Exposed aromatic rings and methionines, bordered by arginines and lysines, pose an awkward chemical problem: a binder has to cover a greasy surface without stranding the polar groups around it. This site, on a YdhG-like domain-containing protein from Bacteroidota, presented that mixture to a nanobody. All structures and binding effects described here came from computation, not measurement.

Target sequence: MIRAIDDFFYSKSEPVNGCLNALRAFILKFSPDINEVWRYSMPFYNNHGKRVCYIWINKKTGWPYLGIVQGNLVNHPDLIAENRSKMKILPIDPCIDLPVNTITEILNLALSI

Starting nanobody: EVQLVESGGRLVRTGGSLRLSCAASGYTFDDYSMGWFRQAPGKEREVVAAITAIEDDTWYADSVKGRFTISRDNAKNTVYLQMNSLKPEDTAVYYCARDRLGDPPYNDESDYDYWGQGTQVTVSS

Numbering runs sequentially along each chain, not by an antibody scheme.

At the start, the binder's CDR2 loop set Ile54 against target Tyr40, Phe44 and Met87, while its Asp57 hydrogen-bonded to the backbone of target Ser85, Lys86 and Met87. From CDR3, Asp103 hydrogen-bonded to target Tyr54 and Tyr65 and formed a salt bridge with Arg84. Each variant was built on the best design so far, the incumbent, and compared with it.

## Variant 1: I54K+D57M

Scoring I54K+D57M suggested poorer binding. The variant could not be placed reliably on the target, so its contacts were unknown. Putting a charge against a hydrophobic patch and removing the binder's Asp57 carboxylate were both plausible costs.

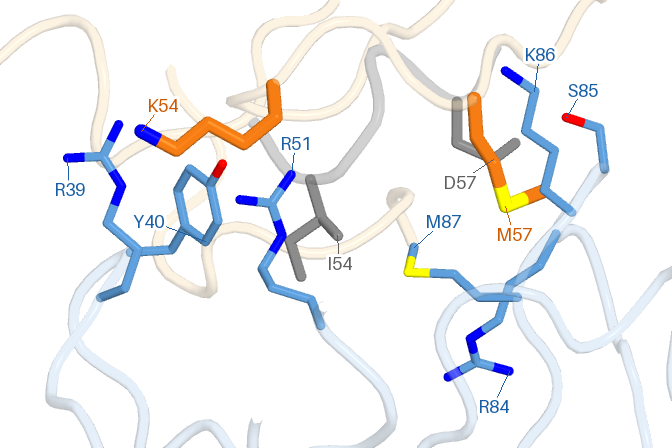
I54K+D57M laid onto the earlier pose near target Tyr40 and Arg84 to Met87, with old side chains gray, new ones orange and target residues blue. In every panel, a dashed line is a polar contact in that particular model; a bond that most other predictions lack is treated as absent in the text.

## Variant 2: D57L+D103Y+Y106Q

As I read the prediction, D57L+D103Y+Y106Q was a loss for binding. No dependable pose emerged. The binder's Tyr106 had only grazed the target, so its two hydrogen-bonding aspartates seemed the likelier losses.

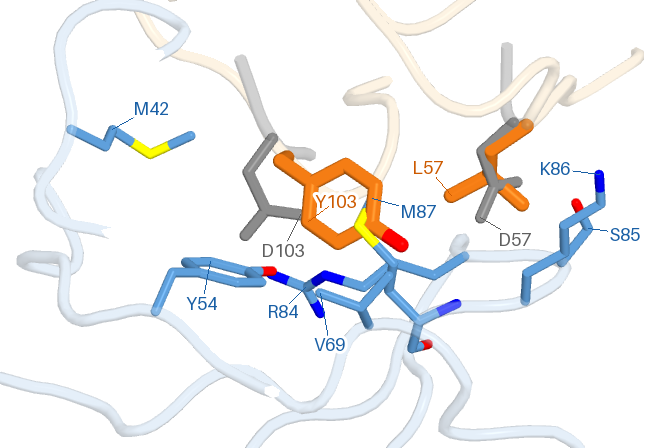
D57L+D103Y laid onto the earlier pose near target Tyr54, Arg84 and Ser85.

## Variant 3: L101V+G102F+D111E

With L101V+G102F+D111E, affinity was expected to stay put. Binder Phe102 reached target Met42, Tyr54 and Met87, where glycine had made little contact. Binder Val101 still met target Trp56, and binder Glu111 kept the salt bridge to target Lys59. The added packing brought no net benefit, and the starting design stayed.

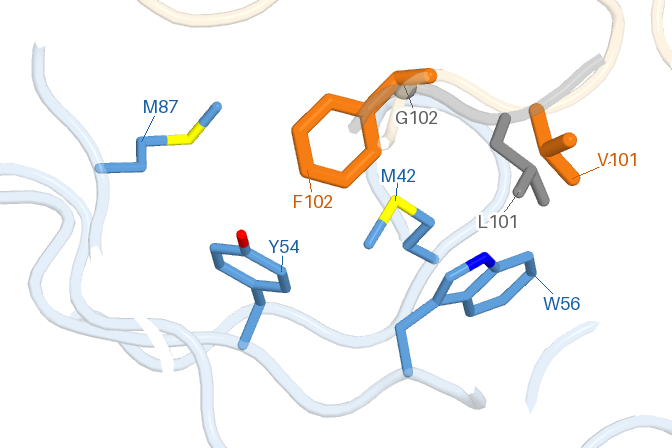
L101V+G102F beside target Met42, Tyr54, Trp56 and Met87.

## Variant 4: P104W+N107Y

Under P104W+N107Y, the modelled interface became neither stronger nor weaker. Binder Trp104 gave up proline's packing and backbone hydrogen bond with target Arg84, while binder Tyr107 merely brushed target Asn83. The contacts did not explain why this cost so little. The incumbent remained.

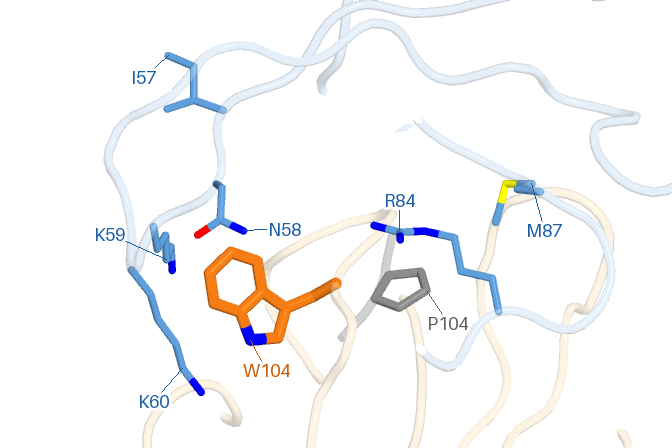
P104W with target Lys59, Arg84 and Met87.

## Variant 5: D57F+L101W

The calculation for D57F+L101W pointed to poorer binding, and gave no trustworthy pose. Phenylalanine cannot accept the hydrogen bonds that binder Asp57 had made, and tryptophan may have been too bulky where binder Leu101 had rested on target Trp56.

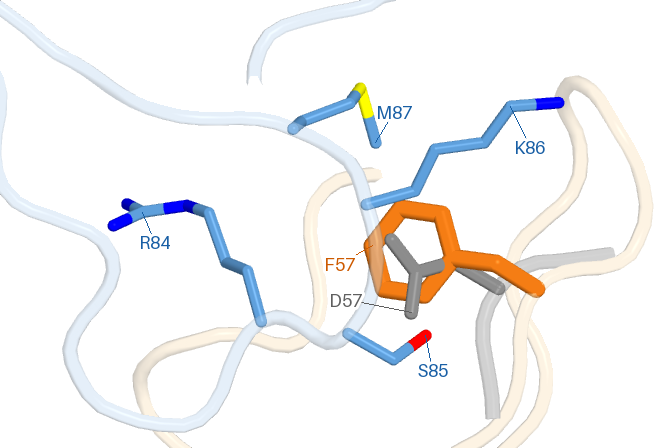
D57F beside target Arg84, Ser85, Lys86 and Met87.

## Variant 6: D30E+I54L+G102V

I read D30E+I54L+G102V as a large predicted gain. Binder Leu54 kept isoleucine's partners and added target Tyr54. Binder Val102 settled against target Tyr40 and Met42, which glycine had only skimmed, while binder residue 30 stayed peripheral. Better filling of the hydrophobic patch was the likely reason, though no substitution was tested alone. This variant became the incumbent.

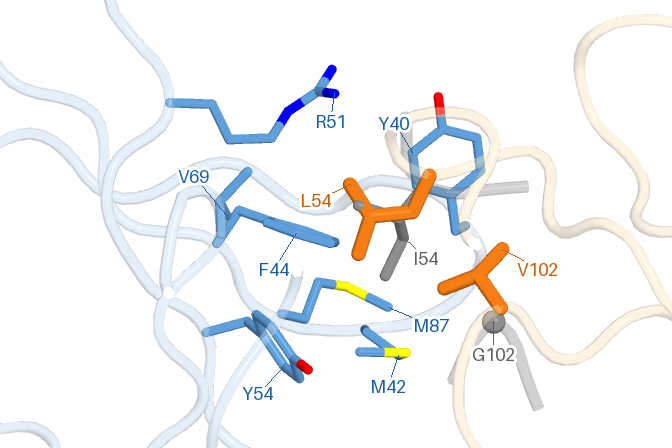
I54L+G102V among target Tyr40, Met42, Phe44, Tyr54 and Met87.

## Variant 7: D57W+D111Y

With D57W+D111Y, predicted affinity fell sharply. Binder Trp57 leaned on target Lys86 and Met87 but made none of aspartate's hydrogen bonds, binder Tyr111 lost the salt bridge to target Lys59, and the pose shifted. Aromatic bulk apparently could not replace those polar links.

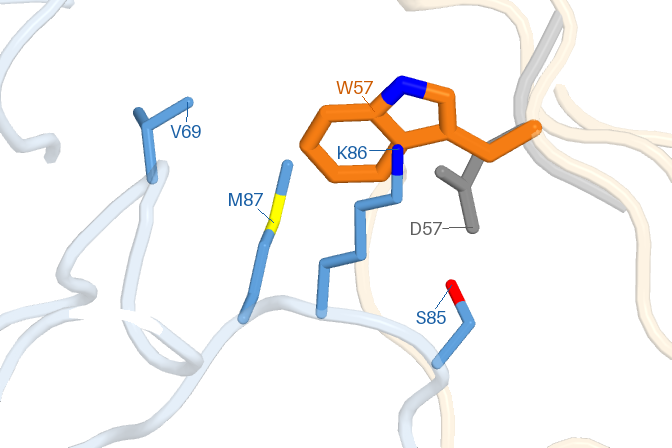
D57W near target Ser85, Lys86 and Met87, with the old binder laid onto the new pose.

## Variant 8: E30M+V102L+D103N

Under E30M+V102L+D103N, the computed interface became much weaker. Binder Asn103 hydrogen-bonded to target Trp56, abandoning Tyr54, Tyr65 and Arg84. Binder Leu102 kept target Met42 but lost Tyr40, and binder Met30 hardly engaged. Removing the charge opposite the target's arginine probably mattered, although the other substitutions could have contributed.

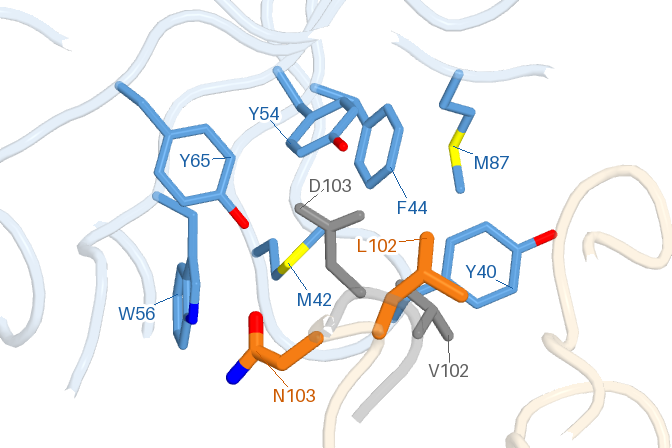
V102L+D103N near target Tyr40, Met42, Tyr54, Trp56 and Tyr65.

## Variant 9: L54I+V102P

Scoring L54I+V102P suggested poorer binding. Binder Ile54 traded target Tyr54 for Met42, and binder Pro102 traded target Tyr40 for Trp56. The binder's Arg100 also came close to target Lys59, so charge repulsion may have compounded a poorer fit.

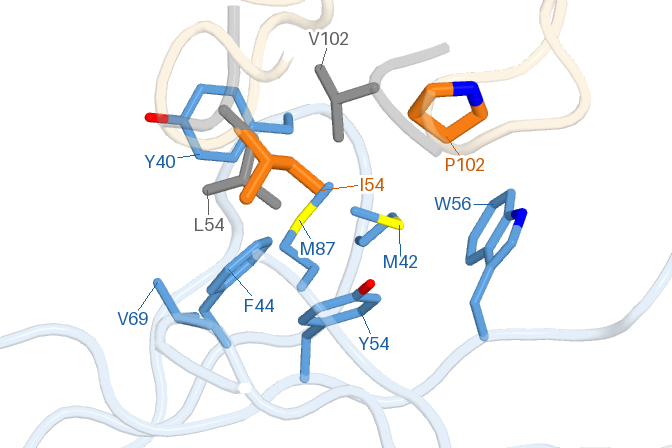
L54I+V102P among target Tyr40, Met42, Tyr54 and Trp56.

## Variant 10: L101T+Y106L

To my eye, L101T+Y106L was a predicted loss. Binder Leu101 had lightly touched target Trp56, and binder Tyr106 had lain against target Asn83. Neither replacement held a steady contact, suggesting that this edge of the interface gave up packing for little in return.

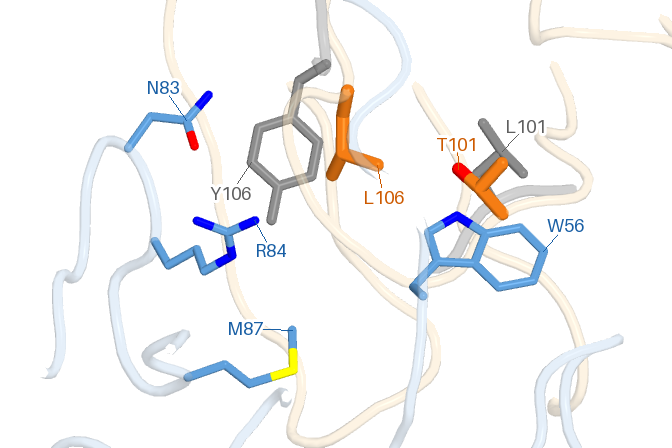
L101T+Y106L with target Trp56, Asn83, Arg84 and Met87.

## Variant 11: T52I+D57G

With T52I+D57G, affinity was expected to drop steeply. Binder Gly57 had no side chain to hold the target's Ser85 to Met87 backbone, and binder Ile52 lost threonine's faint contact with target Met87. The pose moved, and binder Glu55 formed new hydrogen bonds to that loop, apparently without making up the difference.

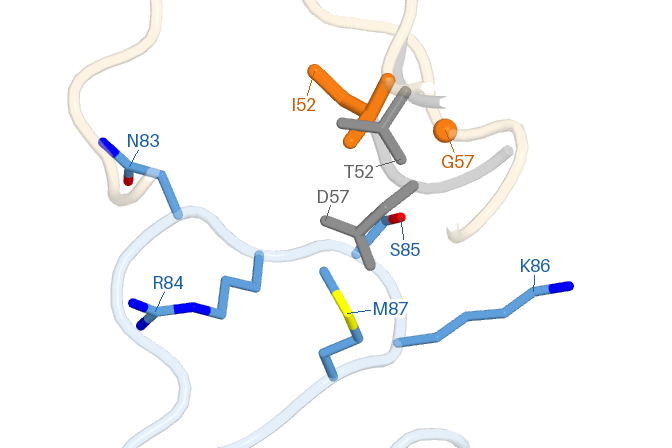
T52I+D57G beside the target loop from Asn83 to Met87.

## Variant 12: Y106K+N107D

Under Y106K+N107D, the modelled interface became stronger. Binder Lys106 gave up tyrosine's contact with target Asn83, but binder Asp107 formed a salt bridge with target Lys59, where asparagine had lacked a steady partner. The binder's Asp57 and Asp103 also gained packing. The new charge pair was a plausible cause, and both substitutions entered the incumbent.

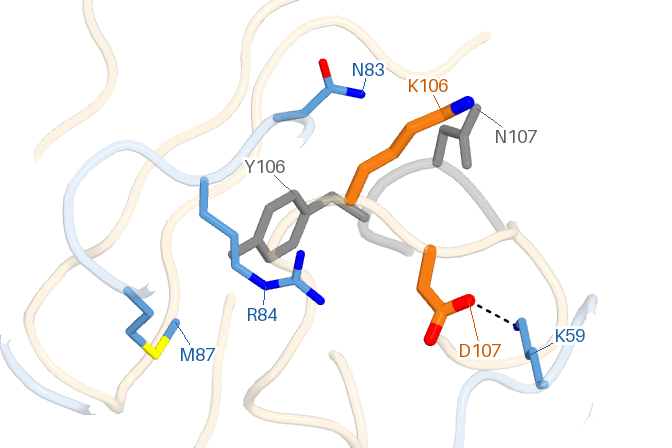
Y106K+N107D with target Lys59, Asn83, Arg84 and Met87.

## Variant 13: T58E+D111E

The calculation for T58E+D111E indicated far poorer binding. Binder Glu58 kept the backbone hydrogen bond to target Ser85 but lost the one from threonine's side chain. Binder Glu111 still paired with target Lys59. Since D111E had been part of the neutral variant 3, suspicion fell on T58E, although such modest contact changes hardly explained the size of the drop.

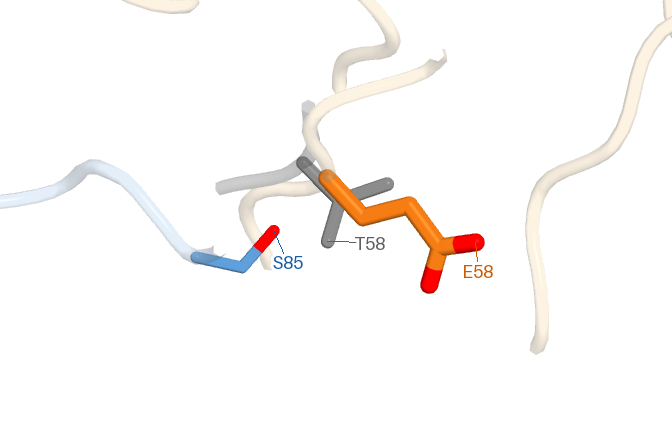
T58E beside target Ser85.

## Variant 14: L54I+V102F

The way I saw it, L54I+V102F was a large computed loss. Binder Ile54 picked up target Tyr40 but let go of Tyr54 and Met87. Binder Phe102 touched the same residues as valine, while contacts elsewhere fell away. This fitted the idea that the binder's Leu54 and Val102 together supplied a shape that other hydrophobic pairs did not.

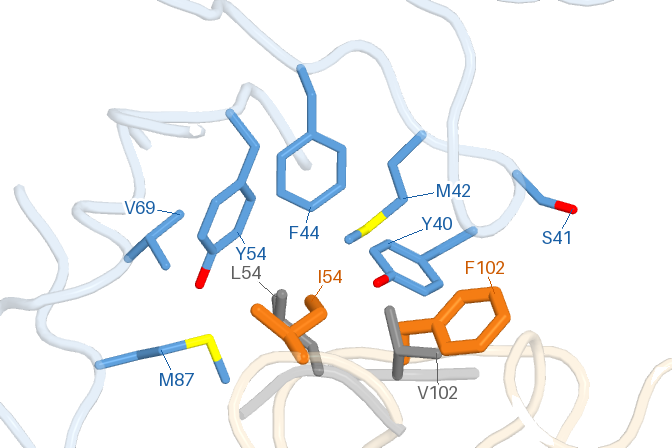
L54I+V102F among target Tyr40, Met42, Phe44, Tyr54 and Met87.

## Variant 15: D31V+D107W

With D31V+D107W, predicted affinity decreased greatly, and the variant found no reliable placement. The incumbent's Asp31 had formed a salt bridge with target Arg39, and its Asp107 another with target Lys59. Hydrophobic replacements could offer neither, which probably accounted for the result.

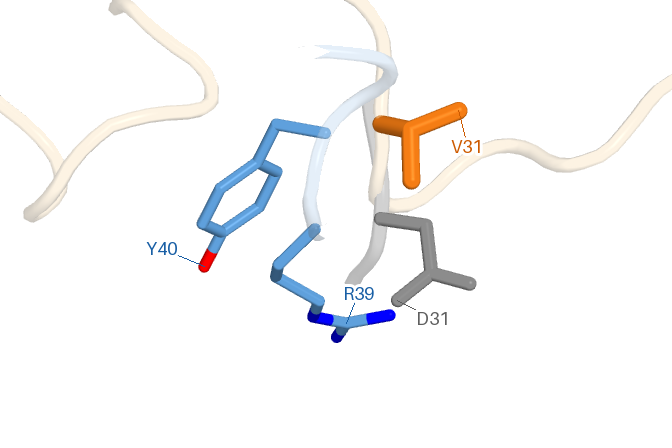
D31V near target Arg39 and Tyr40.

## Variant 16: T52S+P104G

Under T52S+P104G, the predicted interface grew stronger. Binder Pro104 had by then only grazed target Tyr65 and Arg84, whereas its replacement made a backbone hydrogen bond to target Asn83. Binder Ser52, like threonine, just brushed target Met87. Glycine's flexibility may have let CDR3 settle better, despite a few contacts lost elsewhere. The pair, never separated, was carried forward.

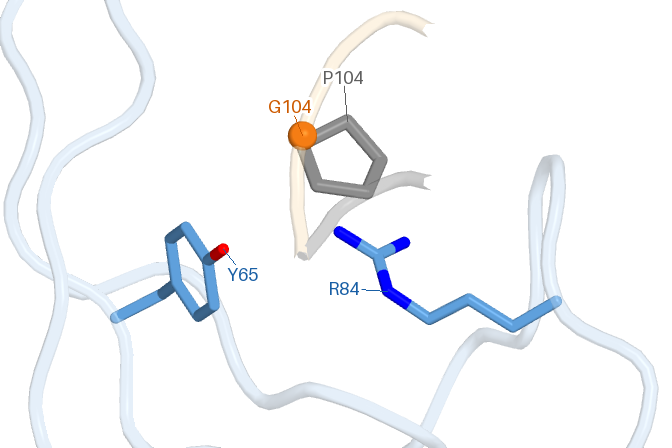
P104G with target Tyr65 and Arg84.

## Variant 17: D57W+W59L

Scoring D57W+W59L suggested much poorer binding, with no convincing pose. The binder had lost both the Asp57 carboxylate that held the target's backbone and the Trp59 ring that rested on target Asn83. Either could have mattered.

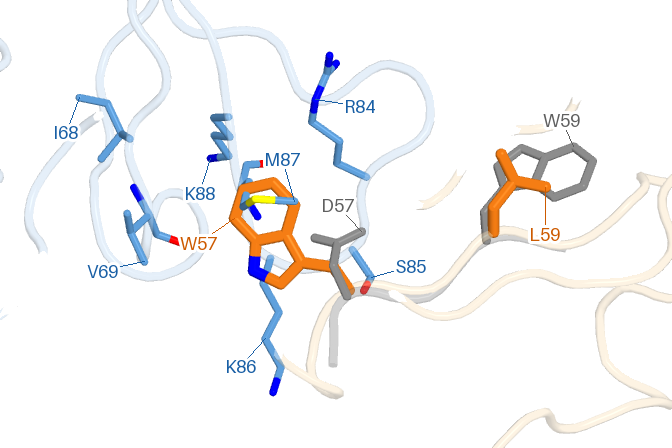
D57W+W59L laid onto the earlier pose near target Val69 and Arg84 to Lys88.

## Variant 18: V102A+D103E

I took V102A+D103E to be a large predicted loss. Binder Ala102 kept target Tyr40 but no longer reached Met42. Binder Glu103 preserved the bonds to target Tyr54, Tyr65 and Arg84, yet the binder's Thr58, Gly104 and Asp108 each lost a polar link. The longer acid may have displaced its neighbours, or alanine may have underfilled the patch.

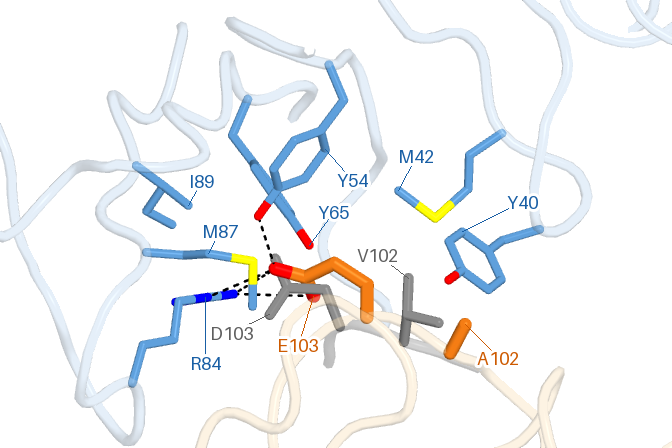
V102A+D103E among target Tyr40, Met42, Tyr54, Tyr65 and Arg84.

## What the target wanted

The best design was variant 16, carrying D30E+T52S+I54L+G102V+P104G+Y106K+N107D. It was predicted to bind far better than the start, with a confidently modelled interface.

Final nanobody: EVQLVESGGRLVRTGGSLRLSCAASGYTFEDYSMGWFRQAPGKEREVVAAISALEDDTWYADSVKGRFTISRDNAKNTVYLQMNSLKPEDTAVYYCARDRLVDGPKDDESDYDYWGQGTQVTVSS

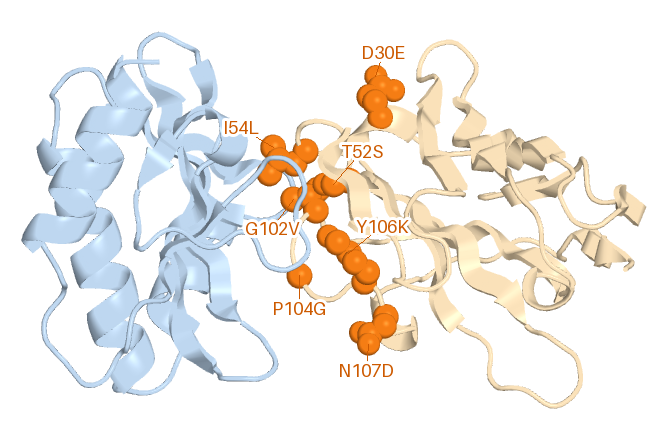
The final complex, with the target pale blue, the binder pale orange and side chains that differ from the start as orange spheres.

The predictions favored a hydrophobic centre of moderate size: binder Leu54 on target Phe44, Tyr54 and Met87, and binder Val102 on target Tyr40 and Met42. Beside it they favored short acids, with binder Asp57 holding the target's Ser85 to Met87 backbone and binder Asp103 engaging target Tyr54, Tyr65 and Arg84. Every variant that replaced either aspartate fared worse, though always alongside other substitutions.

At the rim, the favored design had hydrogen bonds from binder Thr58 to target Ser85 and from binder Gly104 to target Asn83. Acids faced the target's bases: binder Asp31 met target Arg39, and binder Asp108 and Asp111 met target Lys59, although the earlier bridge from binder Asp107 was absent from the final model. The predictions argued against trading the binder's acids for hydrophobic bulk, against reshaping its leucine and valine pair, and against assuming that glutamate or asparagine could stand in for its Asp103.